# Mutations in a 75-residue minibinder against a PIN domain from Thermoanaerobacter

The target is a PIN domain from Thermoanaerobacter.

Target sequence: MKKIYLDTSVISFLEAHDAPDKMEITRKWWNKGRLYSQIYISELTLREIQNCPEPKRSKLLKELSSINFGYIKINKAIKSLAEHYVSQNIIPVKYKDDALHIAIATLSNCDIILSWNFKHMVKLKTIREVNNINRQLGYKTINIMAPSELIEKEGSD
Starting minibinder sequence: DEEINKRFEELLKQAEKYLKELIESGDEEEALDLFVLLLEEYYKDHKESLSEENKKKYKDFMERAKEAIKKAAAQ

Predicted complex (target, then binder):
């Protein structure tokens, strides 16, 4: 059973009526593919939800309340790895939270990061460079993909 | 309603875990805060489908959680 770490964007797109194609794909995965995976969120996910204005915050909490998930607390090792990704110019310092998501999933031994963040996370250069560092440090490699890519990999639904 | 009550009980079980951790160790206040918010949203959304036993469990848990969070903030 795969361990999947969700960034907040996946949850957000469950009600993204201004992006109906991504919303439909996200709902398809949420209602079917999710049931075959162990889902994880983190302390960073909580911070991002709490920073959302209403009504978005309540909608995200409602969606999250309907599923079972593991909760990951950020520790010193996670912070250090995220800082290392930034120091190696993989992710700009302004977007350090994206590096933190990757570090959380890596050190919690997740198999997949699921995200709609194509700017900094679902990006071939980012994935390659993060995994070079992960291998050098003796950590498990991580896959980072969008819901559309995960559904396609698991076959047509 | 059976699925709604089952999911409530699962969510409450997770929330009770973090309440226990806060009381015993002073740890996991942020996780408890999250699960309190999740439980509140679930209750608001499904209240009429919850059993009377689960409504009672909700109110009892929320009272204990609010008290524990107040104590932790005072430290």
């Amino acid at each position: 059973m795969k361990k999947i770490y969700l960034d907040t964007s996946v949850i957000s797109f469950l009600e993204a009526h201004d992006a109906p194609d991504k919303m439909e794909i996200t709902r398809k995965w949420w209602n079917k593919g999710r049931l075959y995976s162990q889902i994880y969120i983190s302390e960073l996910t909580l911070r991002e939800i709490q920073n959302c204005p209403e009504p978005k915050r309540s909608k995200l909490l409602k969606e999250l309340s309907s599923i079972n998930f593991g909760y990951i607390k950020i520790n010193k090792a996670i912070k250090s790895l995220a800082e290392h990704y930034v120091s190696q110019n993989i992710i700009p310092v302004k977007y350090k939270d994206d590096a933190l998501h990757i570090a959380i999933a890596t050190l919690s031994n997740c198999d997949i990061i699921l995200s709609w963040n194509f700017k900094h996370m679902v990006k071939l250069k980012t994935i390659r460079e993060v995994n070079n560092i992960n291998r050098q440090l003796g950590y498990k490699t991580i896959n980072i993909m969008a819901p559309s890519e995960l559904i396609e990999k698991e076959g047509s639904d | 309603d059976e699925e709604i009550n089952k999911r409530f009980e699962e969510l409450l079980k997770q929330a009770e875990k973090y309440l226990k951790e806060l009381i015993e160790s002073g740890d996991e206040e942020e996780a408890l805060d999250l699960f309190v918010l999740l439980l509140e949203e679930y209750y608001k959304d499904h209240k009429e489908s919850l059993s009377e036993e689960n409504k009672k469990k909700y109110k009892d848990f929320m009272e204990r959680a609010k008290e524990a969070i107040k104590k932790a903030a005072a430290q």

No laboratory measurements were used: the structures and the binding outcomes below are all computational predictions.

1. The first variant carried L38→K, compared with the starting design, which served as the first baseline. L38 sits on the binder's helix 2, where it was buried against the target's L61, L64, S65 and F69. The variant is predicted to bind more weakly, so the baseline stayed as it was. The model did not place the mutated binder reliably, so no new contacts can be read. A likely reason is that lysine brings a positive charge into a mostly greasy pocket, where burying it is costly.

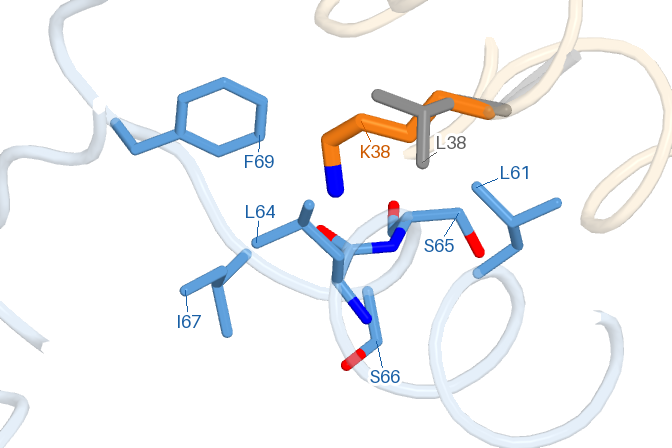
L38→K laid onto the baseline's pose, with the old side chain in gray, the new one in orange and target residues including L61, L64, S65 and F69 in blue. Here and below, any dashes link polar atoms that lie close in one sampled model; only those that persist from model to model count as bonds in the text.

2. Next came R7→V. R7 lies on the binder's helix 1, at the edge of the interface, and made only marginal contact with the target's S66 and I67. This variant, too, is predicted to bind more weakly, and the baseline was kept. Its pose was too uncertain to show what V7 does. Valine's side chain has neither charge nor hydrogen-bonding ability, so the loss of arginine's polar reach may have mattered, even though the original contact looked slight.

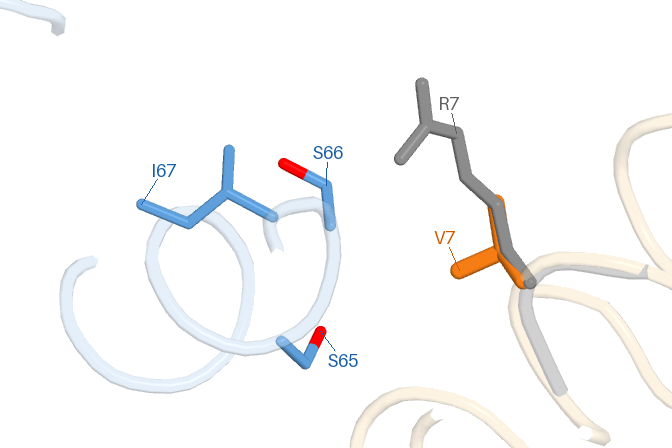
R7→V laid onto the baseline's pose, near target residues S65, S66 and I67.

3. The third variant combined E30→Y and L34→W, both on helix 2. E30 sat close to the target's E43, negative beside negative, while L34 nestled among L46, F69 and Y71. The pair is predicted to bind more weakly, and neither mutation was carried forward. Without a dependable pose, there are no new contacts to interpret. Both replacements are much bulkier, which may have been hard to accommodate, but the two effects cannot be separated here.

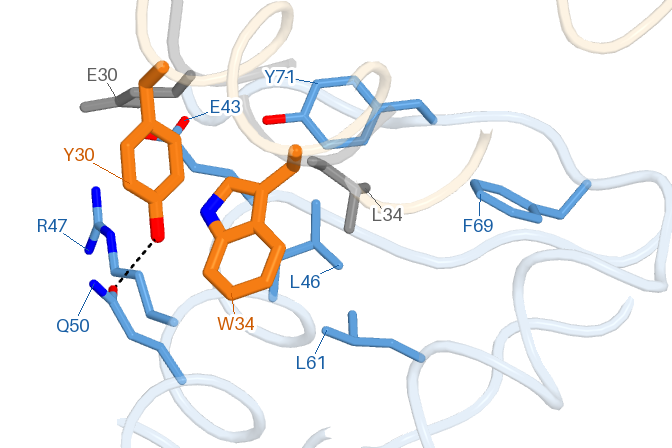
E30→Y and L34→W, with target residues E43, L46, F69 and Y71 among those drawn.

4. L37→F was then tried alone. L37, also on helix 2, rested against the target's L61. The result is again predicted to bind more weakly, leaving the baseline unchanged. The model gave no trustworthy placement for F37. Phenylalanine is still hydrophobic, so greasiness was not lost; its larger ring may simply fit less well.

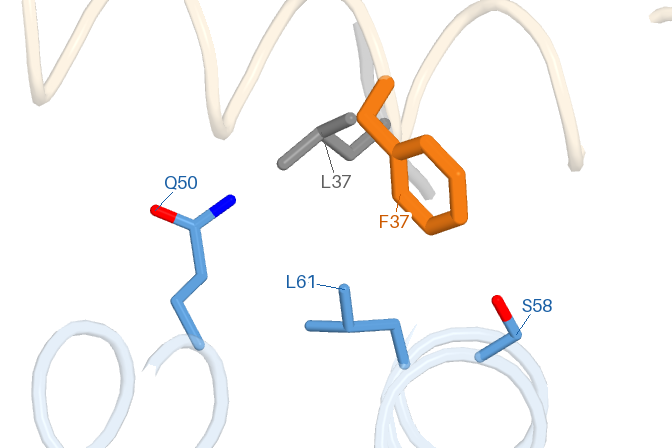
L37→F near target residues Q50, S58 and L61.

5. The same L37→F returned alongside E28→W. E28 is in the loop before helix 2 and only grazed the target's K73; L37 contacted L61, as before. This variant is predicted to bind about as tightly as the baseline, which was retained. W28 now lay against Y71 and K73, F37 kept L61, and the binder's D27 gained a salt bridge with K73. In exchange, L38 lost its contact with L61, and E41 lost S58 and L61. Since L37→F alone did worse against the same baseline, E28→W seems to have offset its cost, perhaps through the aromatic contact with Y71.

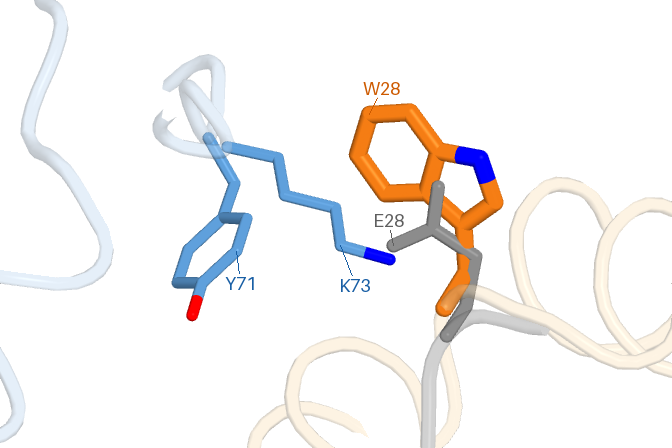
E28→W beside target residues Y71 and K73.

6. L34→F tested the L46, F69 and Y71 pocket by itself. L34 filled that space with a compact aliphatic side chain. Predicted binding was essentially unchanged, so the baseline remained in place. F34 kept all three contacts and added I41, L46's neighbor in the pocket, along with L61 and L64. Phenylalanine is hydrophobic like leucine, which probably explains why it was tolerated, but the wider contact brought no predicted gain.

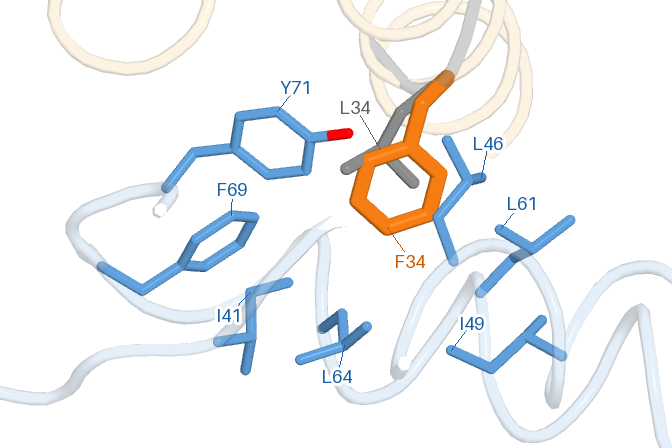
L34→F among target residues I41, L46, L61, L64, F69 and Y71.

7. This variant joined A31→M to L38→Q. A31, on helix 2, lay against the target's Y71, and L38 was buried against L61, L64, S65 and F69. The double mutant is predicted to bind more weakly and was set aside. Its pose could not be trusted. Glutamine is polar, so it may suit the greasy surroundings of position 38 poorly, but the larger side chain at position 31 could also have contributed.

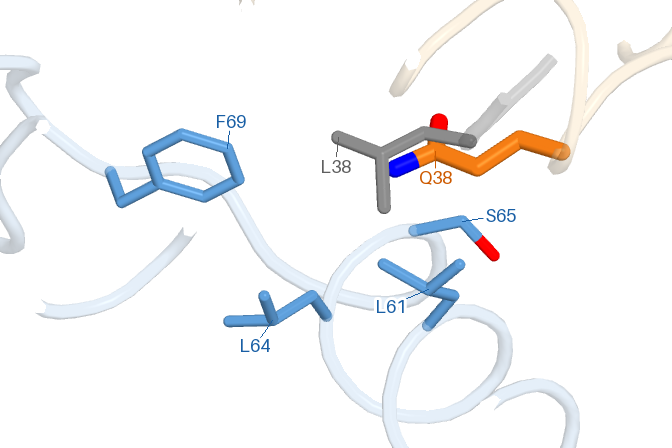
L38→Q near target residues L61, L64, S65 and F69.

8. Y18→R replaced a helix 1 residue that made only glancing contact with the target's Y71. The change is predicted to leave binding much as it was, and the baseline stood. R18 touched Y71 just as lightly. With so little contact before or after, a small effect is unsurprising.

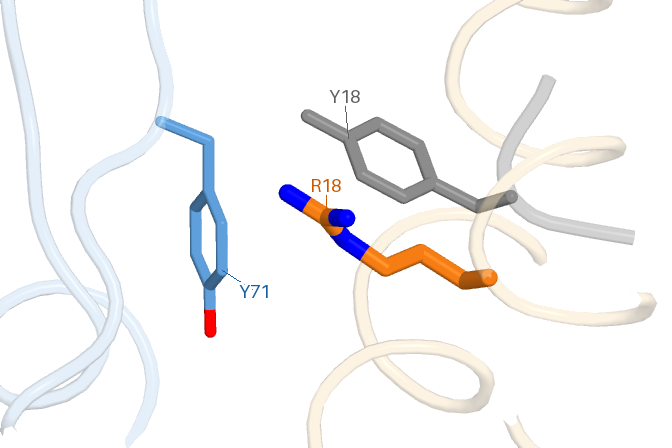
Y18→R beside target residue Y71.

9. Here L38→R was paired with Y42→M. L38 occupied its usual place against L61, L64, S65 and F69, while Y42, one helical turn along, sat against S65. The variant is predicted to bind more weakly, so the baseline held. No reliable pose was available. Arginine's charge would be costly to bury among those hydrophobic residues, as with lysine, although the share due to Y42→M is unknown.

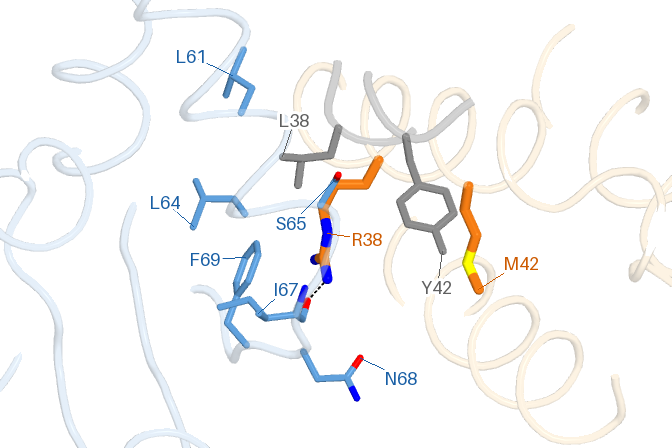
L38→R and Y42→M, with target residues L61, L64, S65 and F69 among those drawn.

10. Q14→K changed another helix 1 residue at the rim, one with slight contact to the target's N68 and F69. Predicted binding barely differed, and the baseline was not replaced. K14's side chain formed a hydrogen bond to the backbone of F69. That single polar contact, at the edge of the interface, may be worth too little to shift the prediction.

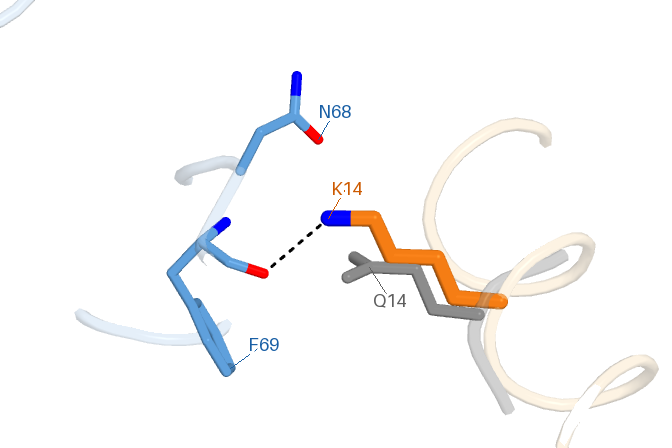
Q14→K near target residues N68 and F69.

11. E41→Q exchanged a charged side chain on helix 2 for a neutral one of similar size. E41 lay against the target's S58 and L61. This variant is predicted to bind more tightly and became the new baseline. Q41 kept both contacts and added K62, while the binder's D45 lost its salt bridge with K62. Removing a charge beside L61 may have helped, but the contacts give a mixed picture and do not settle the cause.

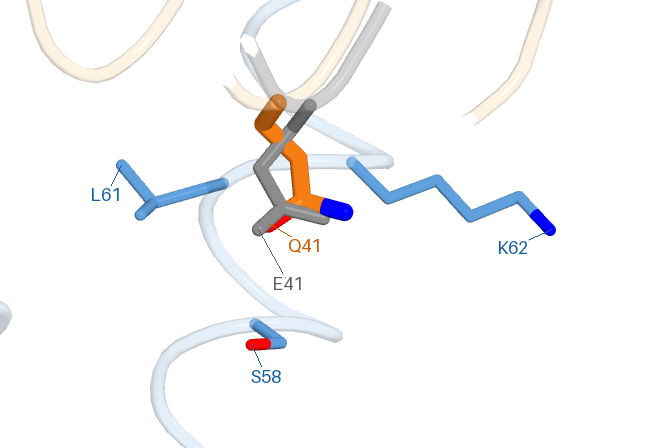
E41→Q near target residues S58, L61 and K62.

12. With Q41 in place, A31→W put a large aromatic where a small alanine had rested against Y71. It is predicted to bind more weakly than the new baseline, and A31 was kept. W31 touched E43, Y71 and I72, and the binder's R7 gained hydrogen bonds to the backbone of S65 and I67. More contact therefore did not mean a better prediction; tryptophan's bulk may carry a cost that the contact list does not show.

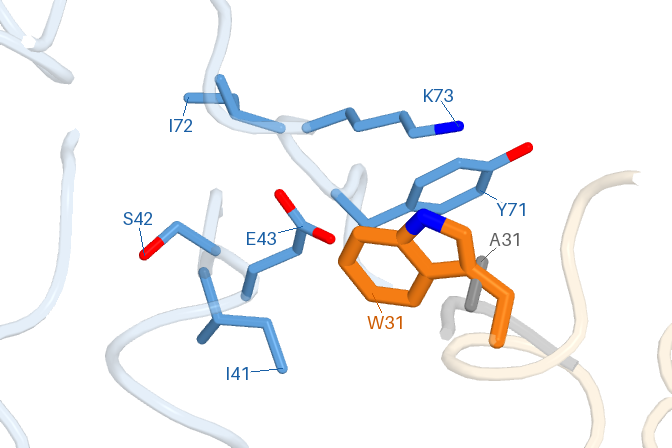
A31→W near target residues E43, Y71 and I72.

13. Y18→E revisited the helix 1 position that only brushed Y71. The variant is predicted to bind more weakly, so Y18 stayed. Yet E18 formed a salt bridge with the target's K73, and R7 gained a hydrogen bond to the backbone of I67. Both additions look favorable, so the contacts do not explain the outcome.

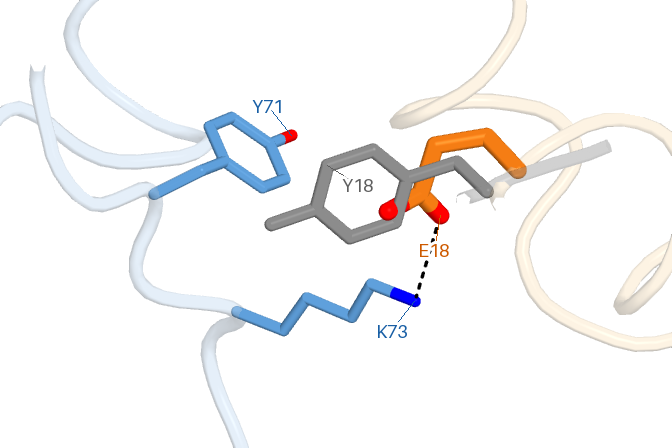
Y18→E near target residues Y71 and K73.

14. E30→S addressed the position facing E43, this time alone. E30 touched E43 while carrying the same negative charge. The variant is predicted to bind far more tightly, and it became the baseline. S30 still contacted E43 and now hydrogen-bonded with both E43 and Y71. R7 gained hydrogen bonds to the backbone of S65 and I67, Q41 gained one to S58, and L37 lost its contact with Q50. The likeliest reason is relief of the repulsion between the two glutamates, with a small polar side chain in its place.

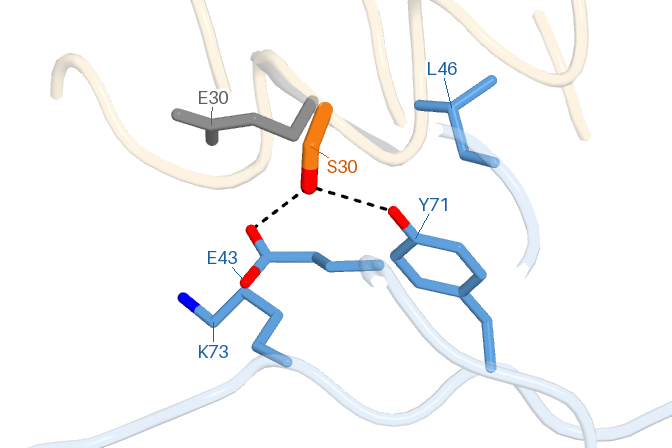
E30→S facing target residues E43 and Y71.

15. L38→Y and Q41→T were introduced together. L38 was still buried against L61, L64, S65 and F69; Q41 hydrogen-bonded to S58 and also contacted L61 and K62. The pair is predicted to bind far more weakly, and the baseline was kept. The pose was not dependable. Tyrosine is larger than leucine and has a polar hydroxyl, while threonine is shorter than glutamine, so either change could have done harm.

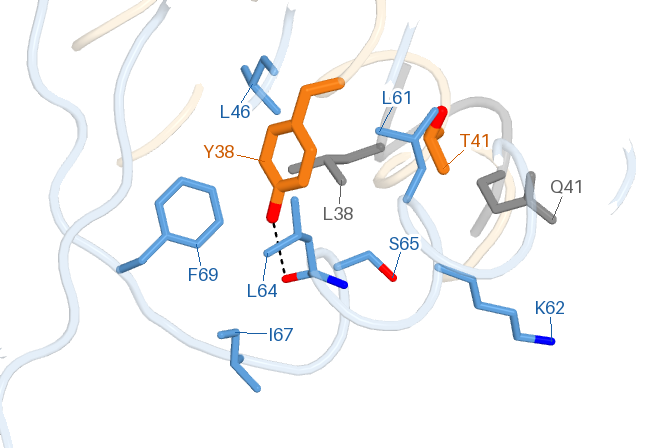
L38→Y and Q41→T, with target residues L61, K62, L64, S65 and F69 among those drawn.

16. L34→F came back, now with E28→L. E28 merely skimmed K73, and L34 sat against L46, F69 and Y71. This combination is predicted to bind far more weakly, and neither mutation was retained. F34 reached I41, L46, L64, F69 and Y71, while L28 found no stable partner. Q14 gained a hydrogen bond to the backbone of F69, and F35 gained contact with Y71. However, S30 lost its contact with E43 and its hydrogen bond to Y71, and Q41 lost its hydrogen bond to S58. Those polar losses may account for the drop, though which mutation caused them is unclear.

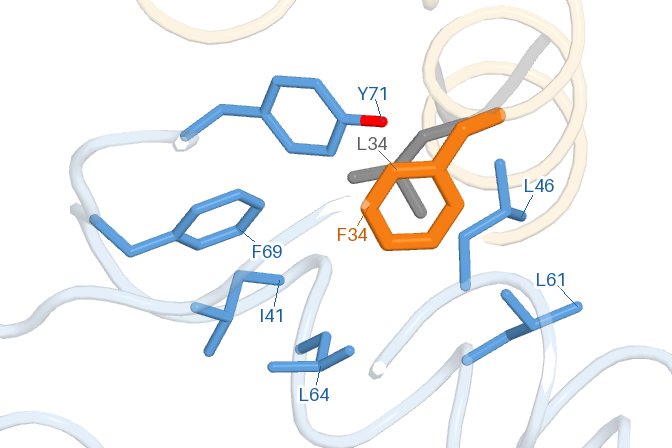
L34→F among target residues I41, L46, L61, L64, F69 and Y71.

17. E28→G was combined with L38→I. E28 had its slight contact with K73, and L38 its hydrophobic site against L61, L64, S65 and F69. The double mutant is predicted to bind more tightly and replaced the baseline. G28 made no lasting contact; I38 kept L64, S65 and F69 but gave up L61. Isoleucine preserves the hydrophobic character of the site, which fits its being tolerated, but the contacts do not explain the gain or assign it to either mutation.

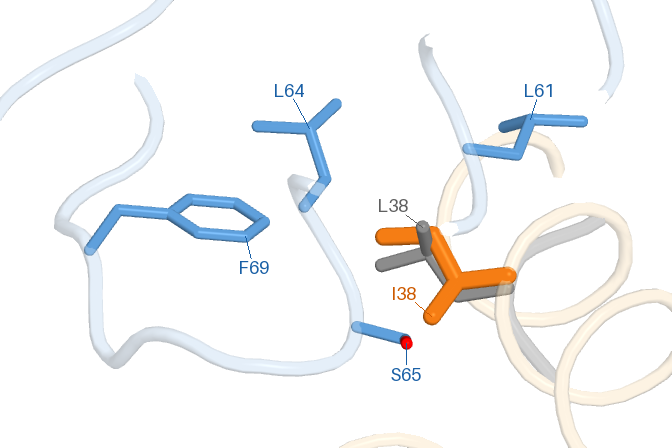
L38→I near target residues L61, L64, S65 and F69.

The overall best design is this last variant, carrying E28→G, E30→S, L38→I and E41→Q. It is predicted to bind far more tightly than the starting design, with a confidently modelled interface.

Final minibinder sequence: DEEINKRFEELLKQAEKYLKELIESGDGESALDLFVLILEQYYKDHKESLSEENKKKYKDFMERAKEAIKKAAAQ

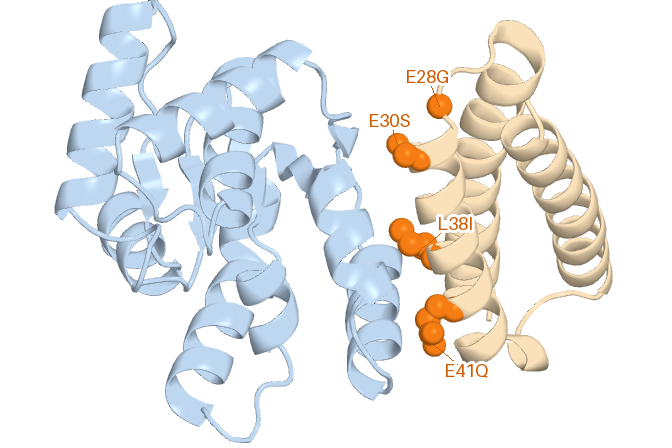
The whole final complex, with the target in pale blue, the binder in pale orange and the side chains that differ from the start as orange spheres.

What this target wants from a binder, as far as the predictions go, is a helix with a hydrophobic face and well-chosen polar neighbors. Positions 34, 37 and 38 carry the greasy core, against target residues including L46, L61, L64, F69 and Y71. Leucine serves at 34 and 37, and isoleucine is acceptable at 38. Lysine at 38 is disfavored; glutamine, arginine and tyrosine also appeared only in weaker variants, though always with a partner mutation. Phenylalanine at 34 was neutral alone, while at 37 it was unfavorable alone.

Around that core, the predictions favor a small, uncharged polar residue at 30, beside E43, and glutamine rather than glutamate at 41, near S58, L61 and K62. They favor keeping alanine at 31 over tryptophan, and arginine at 7, where it can hydrogen-bond to the backbone of S65 and I67. At position 18, arginine was tolerated but glutamate was not, despite its salt bridge. The value of glycine at 28 remains unproven, because it was tested only together with L38→I. Above all, the predictions advise against placing like charges together, burying charge in the core, or counting added contacts as added affinity.